# Side-chain swaps in a nanobody against a MoaD/ThiS family protein

The surface covered by this nanobody spans several strands, a short helical stretch and the C-terminal tail of its target, a MoaD/ThiS family protein from Pseudomonadota. All structures and effects on binding are computed, not measured.

Target sequence: MVEVTLWGSLAAAAEGNSKVEIEAKNIRELFARLSERFPRLEPLMARGIAVAIDGTIYRDTWSKELPTGAEIYLLPRLAGG

Starting nanobody: QVQLQESGGGLVQPGGSLRLSCAASGFTFSKLYMYWVRQAPEKGLEWVSTIDPRDGSTYYKDSVKGRFTVSRDNAKNTLYLQMNSLKPEDAAQYYCAALLEYRGRLLQYRGQGTQVTVSS

Here is the predicted structure of the unmutated complex.
Amino acid sequence: MVEVTLWGSLAAAAEGNSKVEIEAKNIRELFARLSERFPRLEPLMARGIAVAIDGTIYRDTWSKELPTGAEIYLLPRLAGG
Amino acid sequence: QVQLQESGGGLVQPGGSLRLSCAASGFTFSKLYMYWVRQAPEKGLEWVSTIDPRDGSTYYKDSVKGRFTVSRDNAKNTLYLQMNSLKPEDAAQYYCAALLEYRGRLLQYRGQGTQVTVSS
């Protein structure tokens, strides 16, 4: 179980919840479980989401493990690319 | 390094209005993820409102939607929160916050806050 902070538009798509507890071992599982619980997140995830784990940003590392007690932040990718 | 300075808090009666300001300096304003959070006594930080730096879209916590308006002035590097129809549950220390992506790191900044008190 990890606690994830959802920035702005992601929180709005999660029924206004900016902090969510999710059972997930890696980023891939996290995205799947969030989309299952909050379907409005799916289109936003498809446009690109950055995941910060203890301050380090991961964009395309879906197998990256989520350490117990880590500070996890989800935000829309700011820089296009 | 980003510096954030909030102002505009005060004491108002229920139903009143306040306008909060947050002056930002130390980085390109358009690259900051800026948002408002608040903290009531003995509670955690609660997200209030966000403005998207790319297209200016605004987002609000459901309990303030329709009453609060977030905006920004790029010429003044200032973020605003117009708070109308204030309720006792809105009383809190309000903080301007920013997230910055720099060299693969997420940097977080928060001002010192400004107190909003709602009492009859």
């Amino acid at each position: 179980m990890v606690e994830v902070t959802l920035w702005g538009s992601l929180a709005a798509a999660a029924e206004g919840n900016s902090k969510v507890e999710i059972e997930a071992k890696n980023i891939r599982e996290l995205f799947a479980r969030l989309s299952e619980r909050f379907p409005r997140l799916e289109p936003l995830m498809a446009r690109g989401i950055a995941v910060a784990i203890d301050g380090t940003i991961y964009r395309d590392t879906w197998s990256k493990e989520l350490p117990t007690g880590a500070e996890i932040y989800l935000l829309p990718r700011l820089a296009g690319g | 390094q980003v510096q954030l300075q909030e102002s505009g808090g005060g004491l108002v009666q229920p139903g009143g209005s306040l306008r909060l300001s947050c002056a930002a300096s130390g980085f390109t304003f358009s690259k900051l993820y800026m948002y408002w959070v608040r903290q009531a006594p003995e509670k955690g930080l609660e997200w209030v409102s966000t403005i998207d730096p790319r297209d200016g879209s605004t987002y609000y916590k459901d309990s303030v939607k329709g009453r609060f308006t977030v905006s920004r002035d790029n010429a003044k590097n200032t973020l605003y929160l117009q708070m109308n129809s204030l309720k006792p549950e809105d009383a809190a220390q309000y903080y301007c916050a920013a997230l910055l992506e720099y060299r693969g790191r997420l940097l977080q900044y928060r001002g010192q806050g400004t107190q909003v008190t709602v009492s009859s």

Residues are numbered sequentially along each chain, not by an antibody scheme. Initially, the binder's CDR1 and CDR2 loops lie over target Trp7 and Leu78, while CDR3 runs alongside target Gly55 to Ile57. Each mutant is made from, and compared with, the best binder so far, called the current lead.

(1) Tyr59 to Asp replaces a CDR2 ring that rests on target Gly8 and Ser9. By the model, the mutant is less likely to bind, and the starting design remains the lead. No reliable pose emerges, but a short, charged side chain is plausibly a poor substitute for the ring's packing surface.

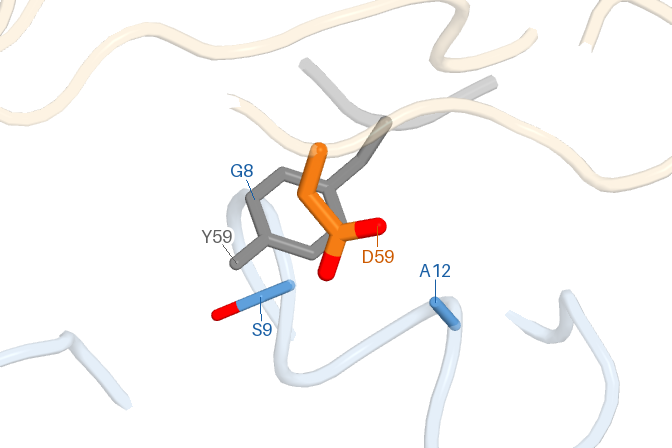
Binder Tyr59 (gray) to Asp (orange), with target Gly8, Ser9 and Ala12 in blue. These views use one predicted model apiece and draw its polar contacts as dashes; only those that persist from model to model count as bonds in the text.

(2) Arg54 to Trp alters a CDR2 residue that touches target Leu78 and hydrogen-bonds to the backbone of target Arg77. Binding is predicted to be more likely, and this becomes the current lead. Trp keeps the hydrogen bond and lies against target Arg77 and Ala79, while binder Phe27, Leu99 and Leu100 gain contacts with the tail. The swap probably helps by supplying a broad ring and removing a positive charge near the target's arginine.

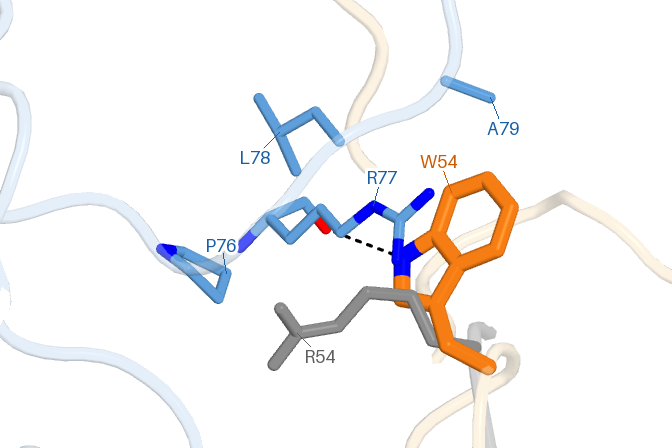
Binder Arg54 to Trp, beside target Pro76 to Ala79.

(3) Leu99 to Gly and Leu106 to Ile both fall in CDR3. Leu99 contacts target Trp7, Pro76 and Leu78; Leu106 contacts target Ala52, Ile57, Tyr73 and Leu75 and shares a backbone hydrogen bond with target Gly55. The model finds the mutant far less likely to bind, and it is discarded. Its placement is uncertain. Gly may leave a hydrophobic cavity and Ile may fit the strands poorly, but their effects cannot be separated.

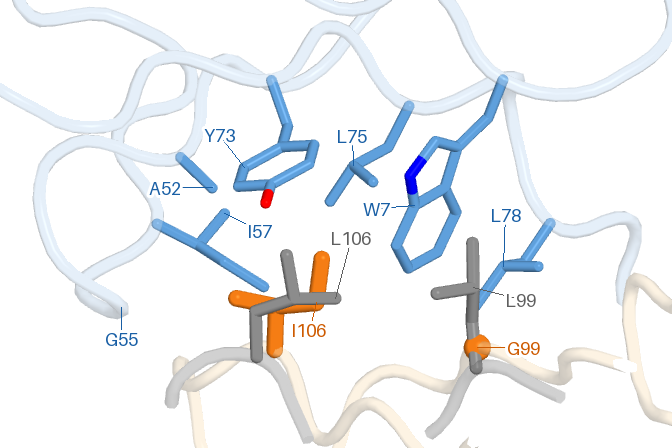
Binder Leu99 to Gly and Leu106 to Ile, with target Trp7, Ile57, Tyr73 and Leu78.

(4) Tyr102 to Thr accompanies Arg105 to Gly in CDR3. Tyr102 touches target Gly81, while Arg105 rests on target Gly55 and hydrogen-bonds to target Thr56 and the Asp54 backbone. Predicted binding becomes much less likely, so the lead stands. Without a dependable pose, lost side-chain contacts and a floppier loop are only possible explanations.

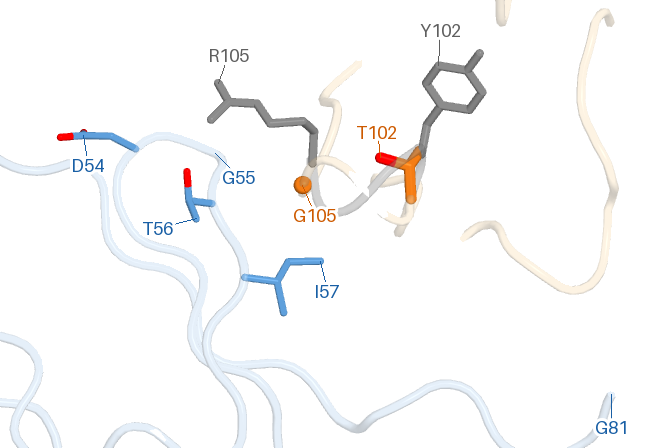
Binder Tyr102 to Thr and Arg105 to Gly, with target Asp54 to Ile57 and Gly81.

(5) Phe27 to Tyr, in CDR1, and Tyr102 to His change residues that touch target Ala79 and Gly81, respectively. The mutant is more likely to bind, by the model, and both swaps are carried forward. Tyr27 keeps its packing and adds a hydrogen bond to the target Gly80 backbone. His102 only grazes target Gly81, which now forms a backbone hydrogen bond with binder Arg103. Binder Gln108 loses its bond to target Tyr73. Better anchoring of the tail may explain the gain, though neither swap is isolated.

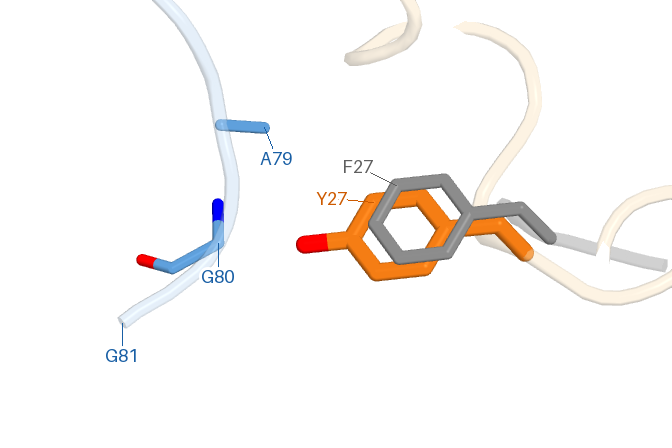
Binder Phe27 to Tyr, near target Ala79, Gly80 and Gly81.

(6) Lys31 to Val is paired with Trp54 to Arg. Lys31, in CDR1, skims target Ala79, and Trp54 covers target Arg77 and Ala79. The pair is computed to be far less likely to bind and is dropped. Val31 gains packing against target Ala79, but Arg54 brings like charge close to target Arg77, and binder Tyr27 and Arg103 lose tail contacts. Repulsion and loss of the ring are likely causes, consistent with mutant 2.

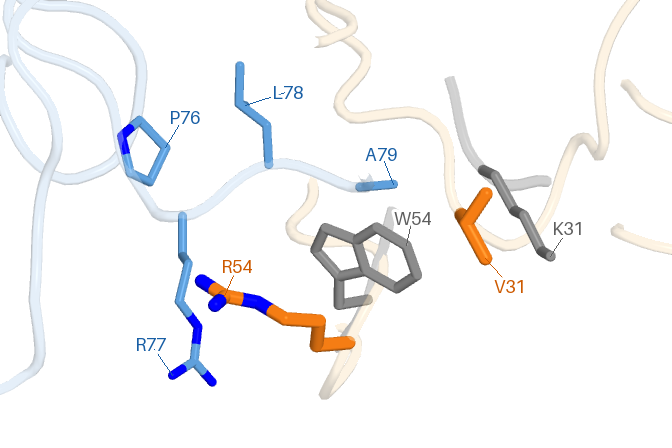
Binder Lys31 to Val and Trp54 to Arg, with target Pro76 to Ala79.

(7) Trp54 to Glu puts an acid in place of the ring lying on target Arg77 and Ala79. The model rates binding less likely, and Trp stays. Glu makes no lasting contact with the target, suggesting that opposite charge cannot replace packing here.

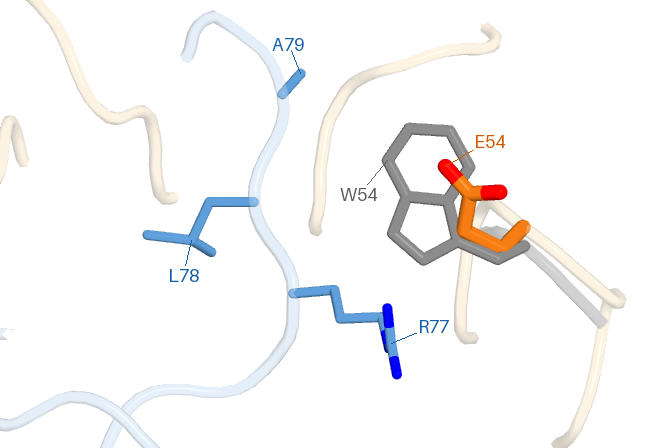
Binder Trp54 to Glu, beside target Arg77, Leu78 and Ala79.

(8) Leu99 to Met changes the side chain that meets target Trp7, Pro76 and Leu78. This mutant is predicted to be about as likely to bind as the current lead, which is retained. Met keeps the same partners, apparently filling the same hydrophobic role. Binder Val37 reaches target Trp7 and binder Gln108 bonds to target Tyr73, without evident benefit.

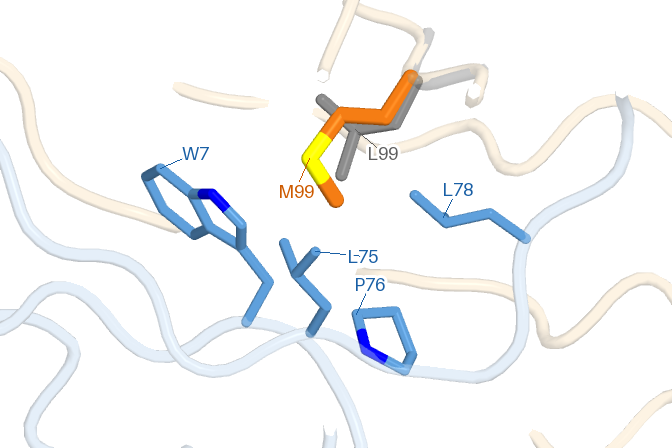
Binder Leu99 to Met, among target Trp7, Leu75, Pro76 and Leu78.

(9) Leu99 to Phe comes with Arg103 to Gln. Leu99 sits against target Trp7, Pro76 and Leu78, and the Arg103 backbone bonds to target Gly81. Binding is far less likely in the model, and neither swap is kept. Phe adds contact with target Leu75, but Gln103 disengages, and binder Tyr27 and Leu100 lose their hold on the tail. Either the bulkier ring or the altered loop could be displacing it.

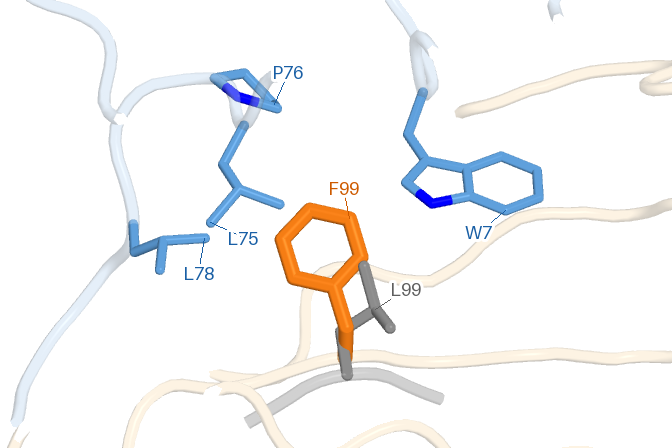
Binder Leu99 to Phe, among target Trp7, Leu75, Pro76 and Leu78.

(10) Leu100 to Ile reshapes a CDR3 side chain that rests on target Ala79. By the model, the result is less likely to bind, so Leu remains. Ile only brushes target Leu78 and Ala79, perhaps because branching nearer the backbone spoils the fit.

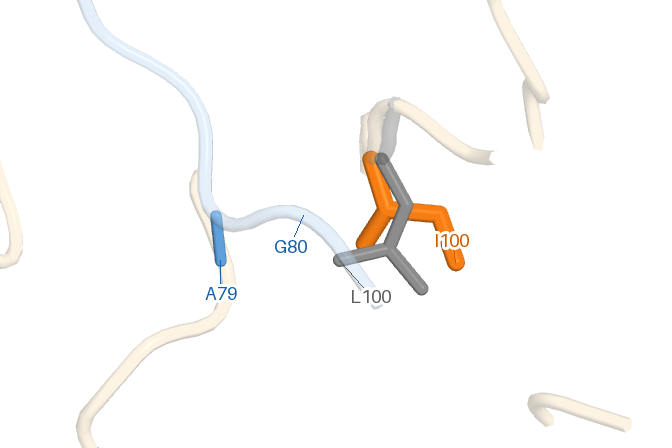
Binder Leu100 to Ile, near target Ala79 and Gly80.

(11) Trp54 to Gly removes the side chain that covers target Arg77 and Ala79. The mutant is predicted to be much less likely to bind and is set aside. Gly has no stable target contact, and binder Glu101 and Arg103 lose contacts with target Leu78 and Gly81, respectively. The ring may therefore help position the tail for CDR3.

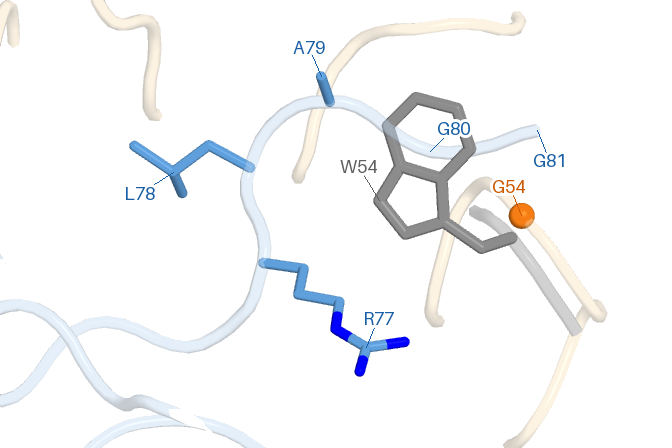
Binder Trp54 to Gly, with target Arg77 to Gly81.

(12) Tyr35 to Val, in CDR1, is combined with Leu99 to Met. Both old residues touch target Trp7, and Leu99 also meets target Pro76 and Leu78. The model finds this mutant far more likely to bind, making it the current lead. Both new residues still touch target Trp7, and Met99 trades target Pro76 for Tyr73. Binder Tyr33 gains packing on target Trp7 and Gly8 and a hydrogen bond to the Ser9 backbone, although binder Tyr59 and Glu101 lose some packing. Because Met alone was neutral, the gain needs Val35, by itself or together with Met. The smaller residue may let Tyr33 settle against the target.

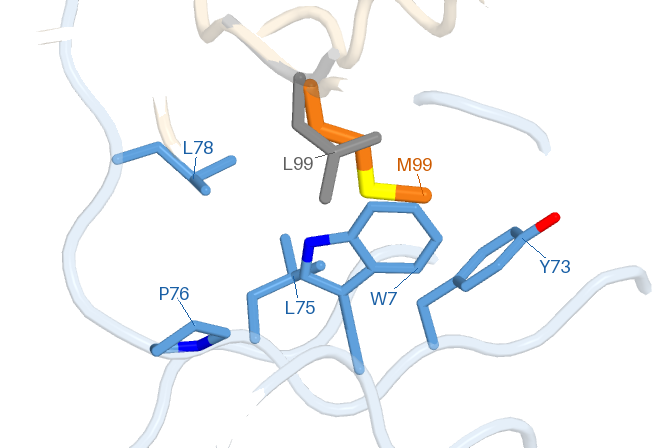
Binder Leu99 to Met, with target Trp7, Tyr73 and Leu78.

(13) Tyr33 to Leu is made alongside Met99 to Leu. Tyr33 touches target Trp7, Gly8, Pro76 and Leu78 and hydrogen-bonds to Ser9; Met99 meets target Trp7, Tyr73 and Leu78. Modelled binding is far less likely, and the lead is unchanged. Leu33 retains only target Pro76 and Leu78, and Leu99 only target Trp7. Losing the tyrosine's ring and hydroxyl probably matters, but both swaps may contribute.

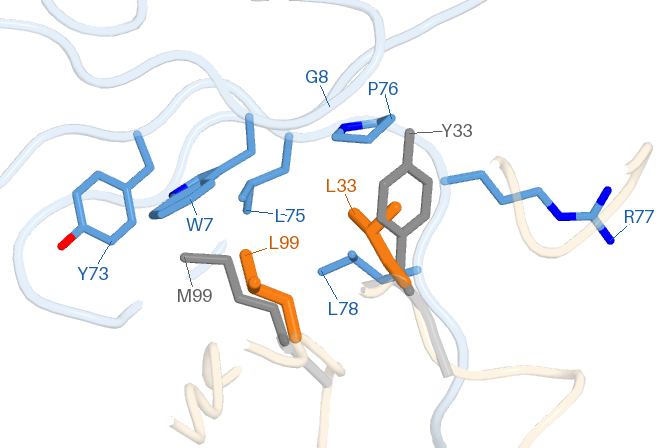
Binder Tyr33 to Leu and Met99 to Leu, with target Trp7, Gly8, Tyr73, Pro76 and Leu78.

(14) Met99 to Leu and Leu100 to Ile alter neighbours, the first touching target Trp7, Tyr73 and Leu78, the second target Ala79. Computed to be much less likely to bind, the mutant is discarded. Leu99 misses target Tyr73, Ile100 makes only glancing contact, and binder Arg105 loses its bond to target Gly55. The penalty exceeds that of Ile100 alone in the earlier lead, hinting that Met matters once Val35 is present.

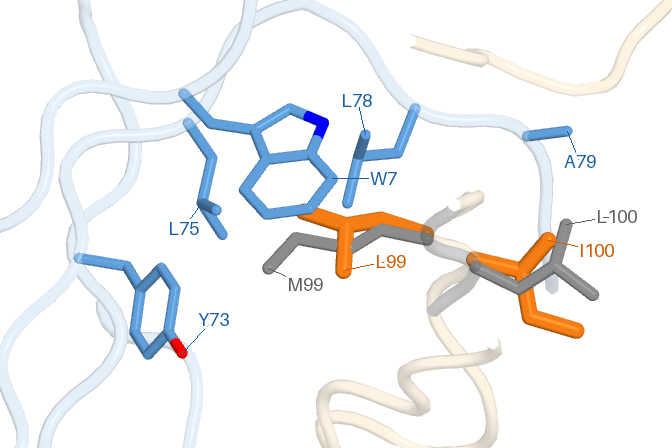
Binder Met99 to Leu and Leu100 to Ile, with target Trp7, Tyr73, Leu78 and Ala79.

(15) Met99 to Ser is coupled with Gly104 to Ile. Met99 lies among target Trp7, Tyr73 and Leu78, and Gly104 pairs its backbone with that of target Ile57. The prediction is that binding is far less likely, so neither is adopted. The model cannot place this mutant reliably. Ser may be too small and polar for the hydrophobic patch, and Ile may obstruct the backbone pairing.

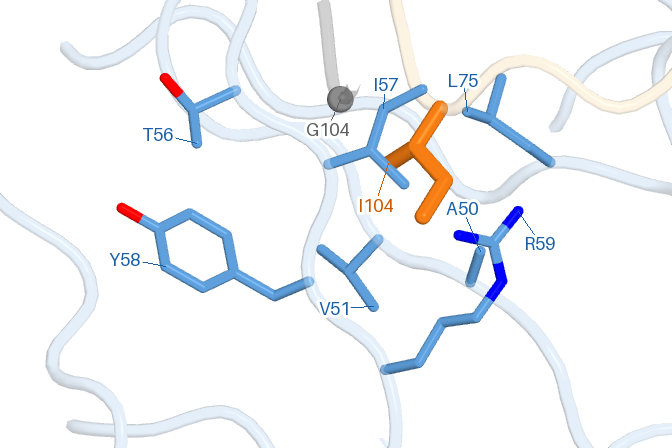
Binder Gly104 to Ile, laid onto the current lead's pose, near target Thr56 to Arg59.

(16) Tyr27 to Ile replaces the ring that touches target Ala79 and bonds to the target Gly80 backbone. Binding is about equally likely, by the model, and Tyr27 is retained. Ile makes no persistent contact and binder Arg103 releases target Gly81, but binder Leu100 and His102 engage that residue instead, which may compensate.

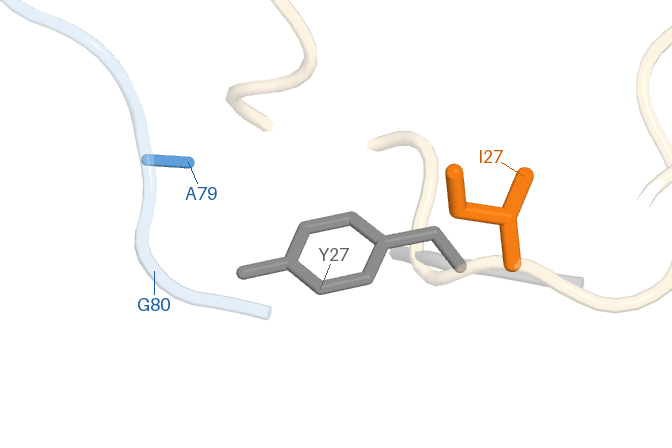
Binder Tyr27 to Ile, near target Ala79 and Gly80.

The best design overall is mutant 12, which carries Phe27 to Tyr, Tyr35 to Val, Arg54 to Trp, Leu99 to Met and Tyr102 to His. It is predicted to be far more likely to bind than the starting nanobody, and its interface is modelled with confidence.

Final nanobody: QVQLQESGGGLVQPGGSLRLSCAASGYTFSKLYMVWVRQAPEKGLEWVSTIDPWDGSTYYKDSVKGRFTVSRDNAKNTLYLQMNSLKPEDAAQYYCAAMLEHRGRLLQYRGQGTQVTVSS

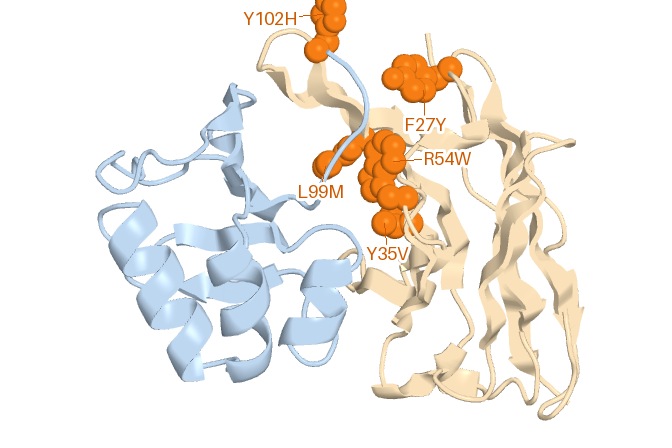
The final complex, with the target pale blue, the binder pale orange and side chains that differ from the start as orange spheres.

The predictions favor a binder that fits closely around target Trp7 while holding the tail and the strand edge. Around Trp7, they prefer binder Tyr33 for packing and hydrogen bonding, small Val35 together with flexible Met99, and Tyr rather than Asp at 59 on the adjoining helix. Along the tail, they favor the large ring of binder Trp54 and Leu over Ile at 100, while position 27 is more tolerant. At the strand edge, they support keeping binder Gly104, Arg105 and Leu106, although these were changed only in paired swaps; the salt bridge from binder Glu101 to target Arg59 persists but is untested. They argue against Arg, Glu or Gly at binder position 54, and against combinations that strip the hydrophobic side chain from position 99.